Mutational analysis of a minibinder against a TusA family sulfurtransferase

The target was a sulfurtransferase TusA family protein from Rhodospirillales.

Target sequence: MGTELYWVYRPFRNALRRFVGHHPLKSVCKQELSGDREIDITTDTCPMTFVRTRLALDRMQSGATLLIRLRGDEPRKNLPRSAAEQGHAVLAQQELEDGTTLLLLRKG

Starting binder sequence: SNGIFEMILRFRGREYRQRIIYAKDDGYSEGWEEFREFMRLIGIDIDGVSAEDFIRILREYPEYFKRKIIEKAEEKLQ

Structure prediction before any mutation:
């Protein structure tokens, strides 16, 4: 009850500094369902399941499909709902024996 | 885009401040690793996501992220 969270954001132009950093990406699995792109977020928890799904969709063109492998009740409920709210189509949702959910979206 | 982002969490009389300065064009970020480590402490693993990308998405869905970060902090912090 006494928890507060807020943030302040200030944009600025042309701030330049050198930096090093690299981000590995992962994908590719053979599945019953198939999409134009695929991501595996079975090891992620909220809000990162949402973040990684959004980043994948951001890199896609309208009409392309994304297959998502996920686990857990929260992303199973939240990701289809949020995708629909964002104007994407939920084409399919399949539950596998091992607790994995396959979620197929079409970018709106 | 470029920006300065500062997050303030107050939990059980304690205050946690995380400040990030980032520039998209250079891949520059200051404070990002410390922010990621704090987020990992509360159970949020931001591996493979840049400061610019994370903050951009967070700013588009501020109430969702506020709720989720509070939930995680309340679960993990003493």
């Amino acid at each position: 009850m006494g928890t507060e969270l807020y943030w302040v954001y200030r944009p600025f132009r042309n701030a330049l500094r050198r930096f090093v950093g690299h981000h590995p990406l992962k994908s590719v699995c053979k599945q019953e369902l198939s999409g134009d792109r695929e991501i595996d977020i079975t090891t992620d928890t909220c809000p990162m399941t949402f973040v990684r799904t959004r980043l994948a969709l951001d890199r896609m063109q309208s009409g392309a499909t994304l297959l998502i492998r996920l686990r857990g009740d929260e992303p199973r409920k939240n990701l289809p709902r949020s995708a629909a709210e964002q104007g994407h189509a939920v084409l399919a949702q399949q539950e596998l024996e091992d607790g994995t959910t396959l979620l197929l979206l079409r970018k709106g | 885009s470029n920006g300065i982002f500062e997050m303030i969490l107050r939990f059980r009389g304690r205050e946690y401040r995380q400040r990030i300065i980032y520039a998209k064009d250079d891949g520059y970020s200051e404070g990002w690793e410390e922010f990621r480590e704090f987020m990992r402490l509360i159970g949020i693993d931001i591996d493979g996501v840049s400061a610019e990308d994370f903050i951009r998405i967070l700013r588009e869905y501020p109430e969702y992220f506020k709720r989720k970060i509070i939930e995680k902090a309340e679960e993990k912090l003493q």

All structures and effects described here came from comparing computed models of the complex, and none was measured.

The first mutant carried N2G, in a loop at the binder's amino terminus. N2 lay against target F12 and made backbone hydrogen bonds to target Y9 and F12. The mutation was predicted to be tolerated, and the starting design remained the incumbent, the best design so far. Glycine lost the packing but kept the bonds, suggesting that the asparagine side chain contributed little.

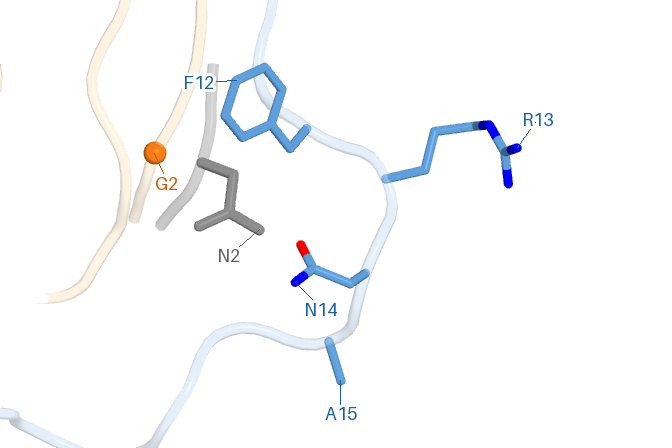
N2G, with the old side chain in gray, the new residue in orange, and target F12, R13, N14 and A15 in blue. Here and below, any dashes link polar atoms that lie close in one sampled model; a bond that most other predictions lack is treated as absent in the text.

Y64A shortened a tyrosine in the binder's third helix that rested on target P47 and F50. This mutant scored below the incumbent and was dropped. Alanine made no steady contact with the target, probably because a methyl group could not reach the nonpolar surface that the ring had covered.

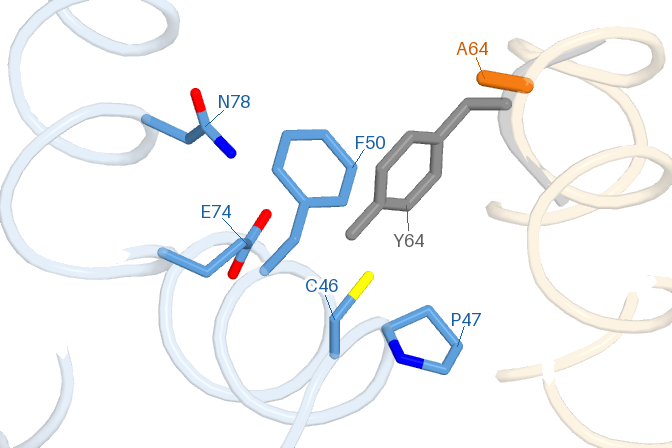
Y64A beside target C46, P47, F50, E74 and N78.

In the binder's first strand, E6D altered a residue whose backbone paired with that of target V8. The predicted effect was neutral, and the incumbent stayed. Aspartate preserved the pairing and formed a salt bridge with target R10. However, binder R19 now sat near that same positive residue, and binder D53 lost its salt bridge to target R59, so the changes may have cancelled.

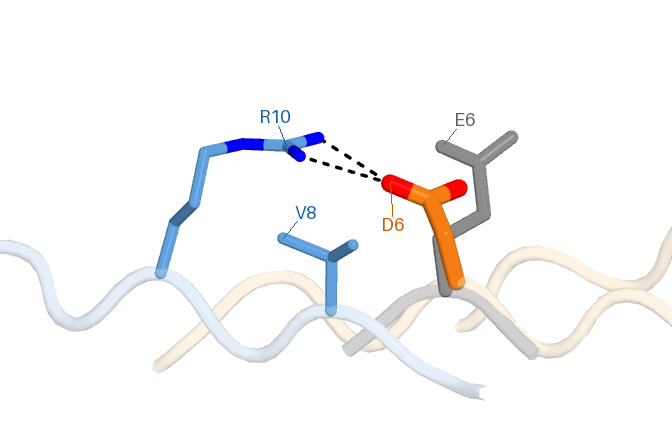
E6D with target V8 and R10.

Y61N changed the loop between the binder's second and third helices, where tyrosine touched target F50 and hydrogen-bonded to target R54 and Q86. The mutation was predicted to stabilize the complex, and this mutant became the incumbent. Asparagine retained only the F50 contact, but target E74 gained a hydrogen bond from binder Y64 and packing from binder K68. A smaller loop residue may have let the neighboring helix settle more favorably.

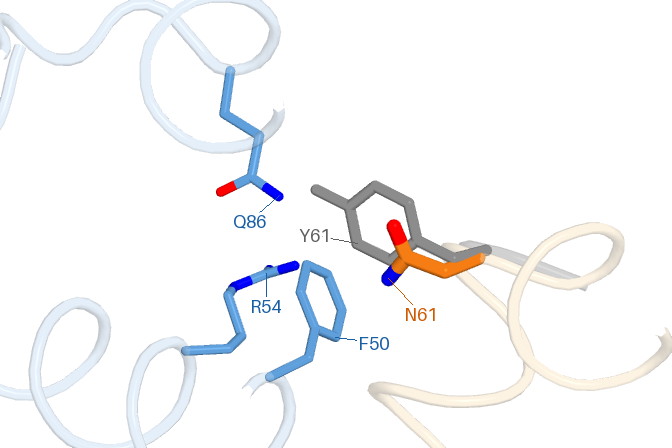
Y61N among target F50, R54 and Q86.

N2L placed a hydrophobic side chain where asparagine still contacted target Y9 and F12. The mutant scored about level with the incumbent and was not kept. Leucine only grazed target P11 and F12, and the backbone hydrogen bonds disappeared, which suggested that they were dispensable in this design.

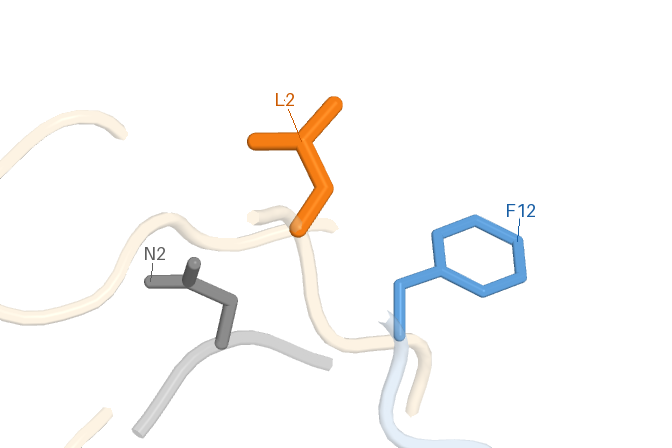
N2L near target F12, with the old binder laid onto the new pose.

N2K replaced the same asparagine, with its links to target Y9 and F12, by a positively charged residue. The result was a predicted gain, and N2K joined Y61N in the incumbent. Lysine kept the backbone bond and packing with F12 but lost the bond to Y9. No new contact explained the gain, although the added charge may have mattered.

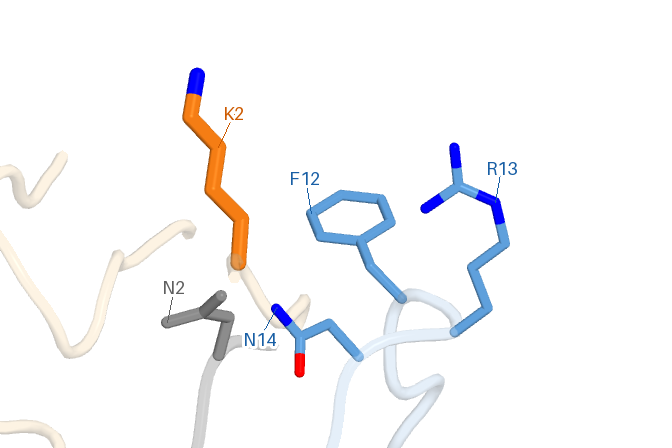
N2K alongside target F12, R13 and N14.

K2E reversed the charge of that lysine, which lay against target F12 and bonded to its backbone. The predicted effect was negative, so lysine stayed. Glutamate still touched F12 but lacked the hydrogen bond. Since leucine had shed this bond without penalty, charge was a plausible cause of the difference.

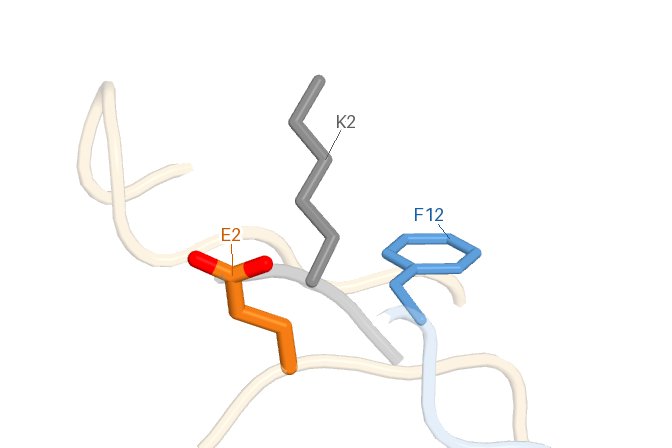
K2E next to target F12.

Near the end of the binder's third helix, E74N replaced a glutamate that both touched and hydrogen-bonded to target T3. The mutation was predicted to be tolerated but was not carried forward. Asparagine kept the hydrogen bond alone, so neither the charge nor the extra packing appeared important.

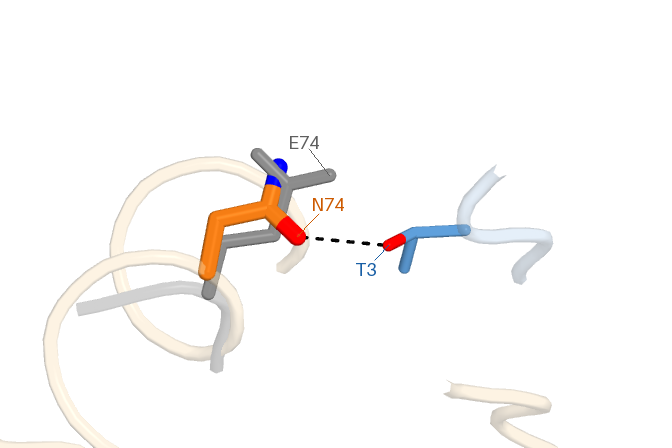
E74N with target T3.

Y64V put a branched aliphatic residue in place of the binder tyrosine, which by now contacted target P47, F50 and N78 and hydrogen-bonded to target E74. A large predicted loss followed, and tyrosine was retained. Valine reached only F50, while binder F65, K68 and K72 each lost a contact. As with alanine, the likely problem was a side chain too short to span this patch, and valine's low helix propensity may have added to the cost.

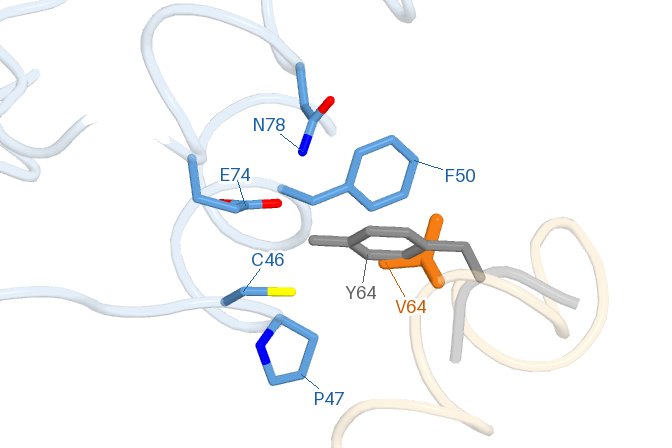
Y64V facing target C46, P47, F50, E74 and N78.

D47H lay in the loop before the binder's second helix, where the aspartate's backbone hydrogen-bonded to target R52. It was predicted to be advantageous and entered the incumbent. Histidine kept that bond and added another to R52 through its side chain, while binder D45 lost its own bond to R52. Either the new bond or the removal of a charge from an acidic loop could have helped.

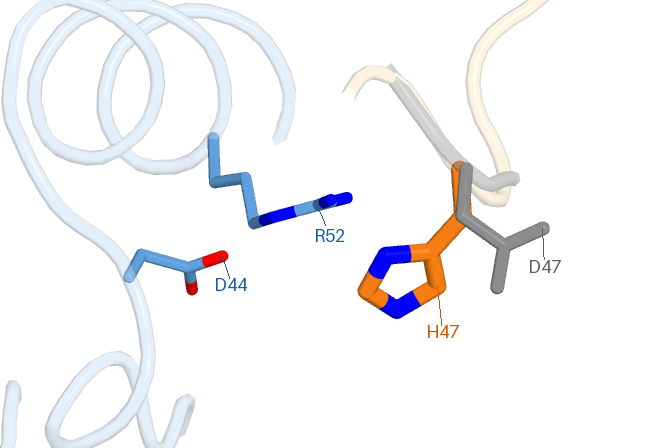
D47H near target D44 and R52.

In the same binder loop, I44V trimmed one carbon from an isoleucine nestled against target P47 and M48. The mutant scored above the incumbent and replaced it. Valine held both contacts. Elsewhere, target F12 exchanged binder K2 and I4 for binder Y22 and K24 as packing partners, and Y22 left target Y9. The smaller side chain may have fitted more easily, but the local contacts did not reveal a cause.

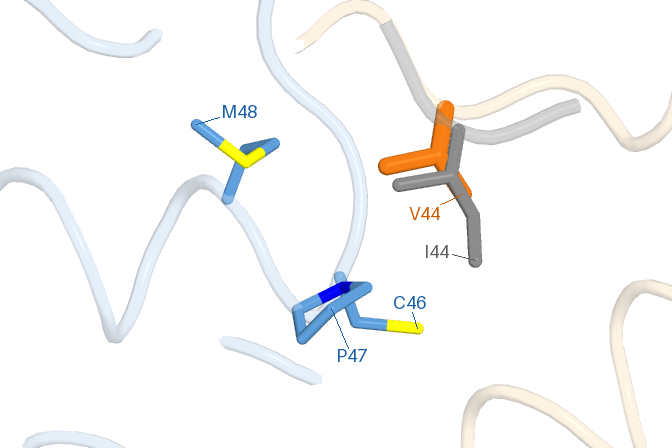
I44V beside target C46, P47 and M48.

R59S, in the binder's second helix, removed a long arginine side chain that leaned on target Y9. It was predicted to destabilize the complex and was set aside. Serine still touched Y9, so the contacts left the loss unexplained, although arginine's reach or charge may have been useful.

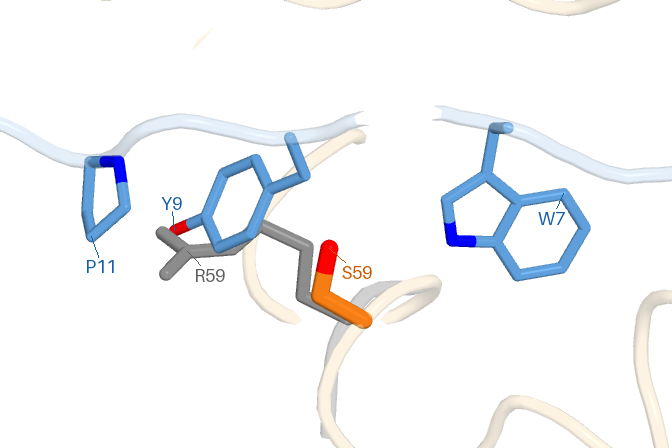
R59S with target W7, Y9 and P11.

K72I replaced a lysine in the binder's third helix that hydrogen-bonded to target T45 and lay along target C46. The mutation was predicted to be severely damaging, and the incumbent stood. Isoleucine, whose side chain cannot hydrogen-bond, merely brushed target C46 and P47. In the first strand, binder I8 lost its packing with target Y6, and binder R10 lost its salt bridge to target E4 and its hydrogen bond to Y6. The lysine may therefore have helped to position the binder as a whole.

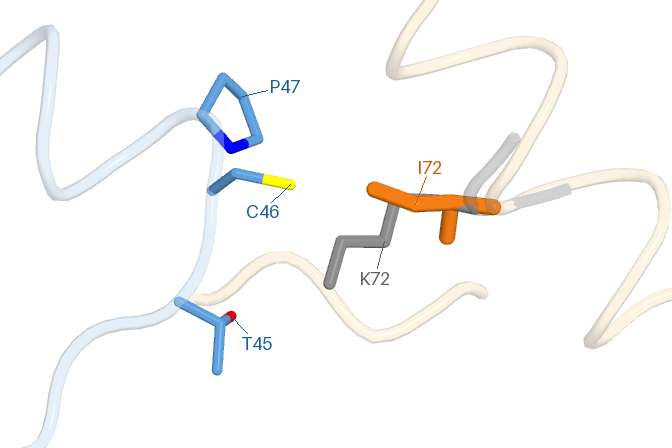
K72I alongside target T45, C46 and P47.

H47D restored the binder's original aspartate at a position where histidine, in the current incumbent, showed only the backbone hydrogen bond to target R52. The reversion gave a predicted loss, so histidine stayed. Aspartate made the same backbone bond. Histidine's advantage thus seemed not to require the side-chain bond seen earlier, and may instead have come from its lack of negative charge.

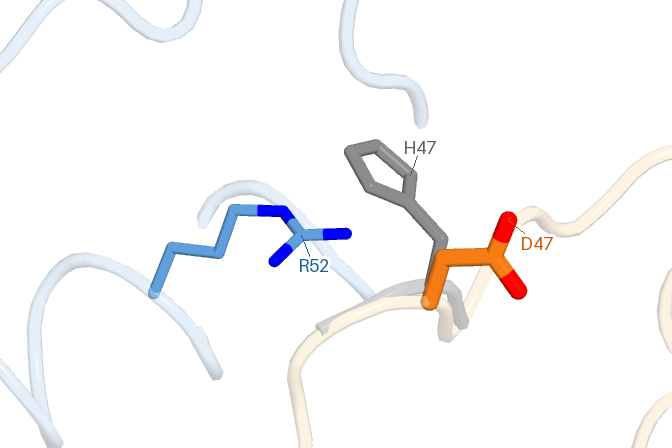
H47D next to target R52.

I8M altered the binder's first strand, where isoleucine both paired with the backbone of target Y6 and rested against that residue. The mutant scored far below the incumbent and was discarded. It could not be placed reliably on the target, so its contacts were unknown. Beta-branched isoleucine favors strands, and the more flexible methionine may have undermined the pairing.

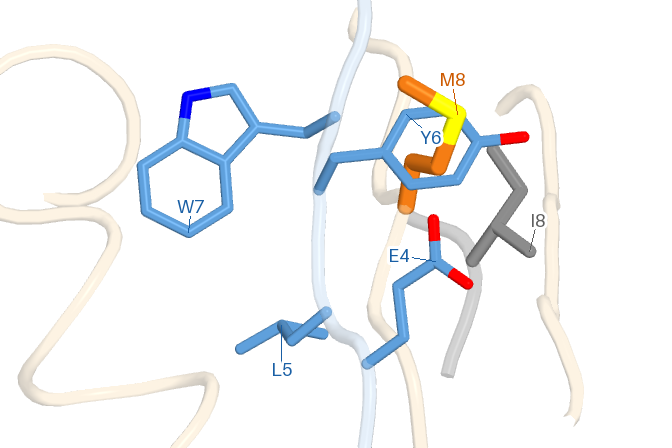
I8M laid onto the earlier design's pose, with target E4, L5, Y6 and W7.

R59V substituted a compact hydrophobic residue for the binder arginine that contacted target Y9. The predicted effect was strongly negative, and arginine was kept. Valine still met Y9, but the binder shifted, and its V44, V49 and K68 lost contact with target M48, V51 and C46, respectively. Serine and valine are both shorter than arginine, uncharged and less suited to a helix, and any of these properties could have contributed.

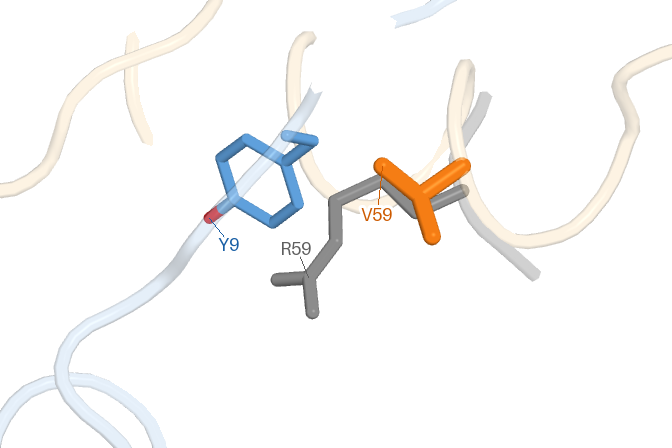
R59V near target Y9, with the old binder laid onto the new pose.

The best design overall was N2K/I44V/D47H/Y61N, which scored far above the starting binder and had a confidently predicted interface.

Final binder sequence: SKGIFEMILRFRGREYRQRIIYAKDDGYSEGWEEFREFMRLIGVDIHGVSAEDFIRILRENPEYFKRKIIEKAEEKLQ

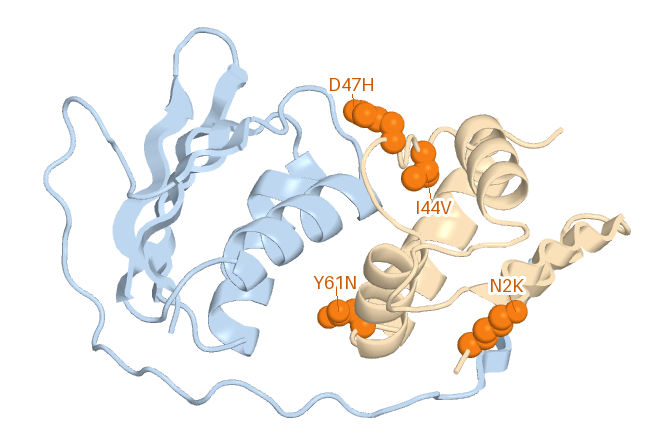
The final complex, with the target in pale blue, the binder in pale orange, and side chains that differ from the start as orange spheres.

Taken together, the predictions favored a binder that engaged both the target's amino-terminal strand and its helical face. Binder residues 4, 6, 8 and 10 paired through their backbones with target R10, V8, Y6 and E4. Isoleucine was strongly preferred to methionine at position 8, whereas position 6 accepted either acidic residue. On the helical face, hydrophobic binder residues V44, I46, V49, F54, I57 and F65 covered target P47, M48, F50, V51 and L55, bordered by salt bridges from binder R56, E60 and K68. Of this group only position 44 was varied, and valine was preferred to isoleucine.

Elsewhere in the binder, the models favored tyrosine's large, hydrogen-bonding ring at position 64, lysine at 72 to reach target T45, and arginine at 59 against target Y9. In the loops they preferred asparagine to tyrosine at 61, histidine at 47 and lysine at 2, although that lysine made no steady contact in the final complex. They argued against acidic residues at positions 2 and 47 and against shorter side chains at 59, 64 and 72, where beta-branched replacements all brought large predicted losses.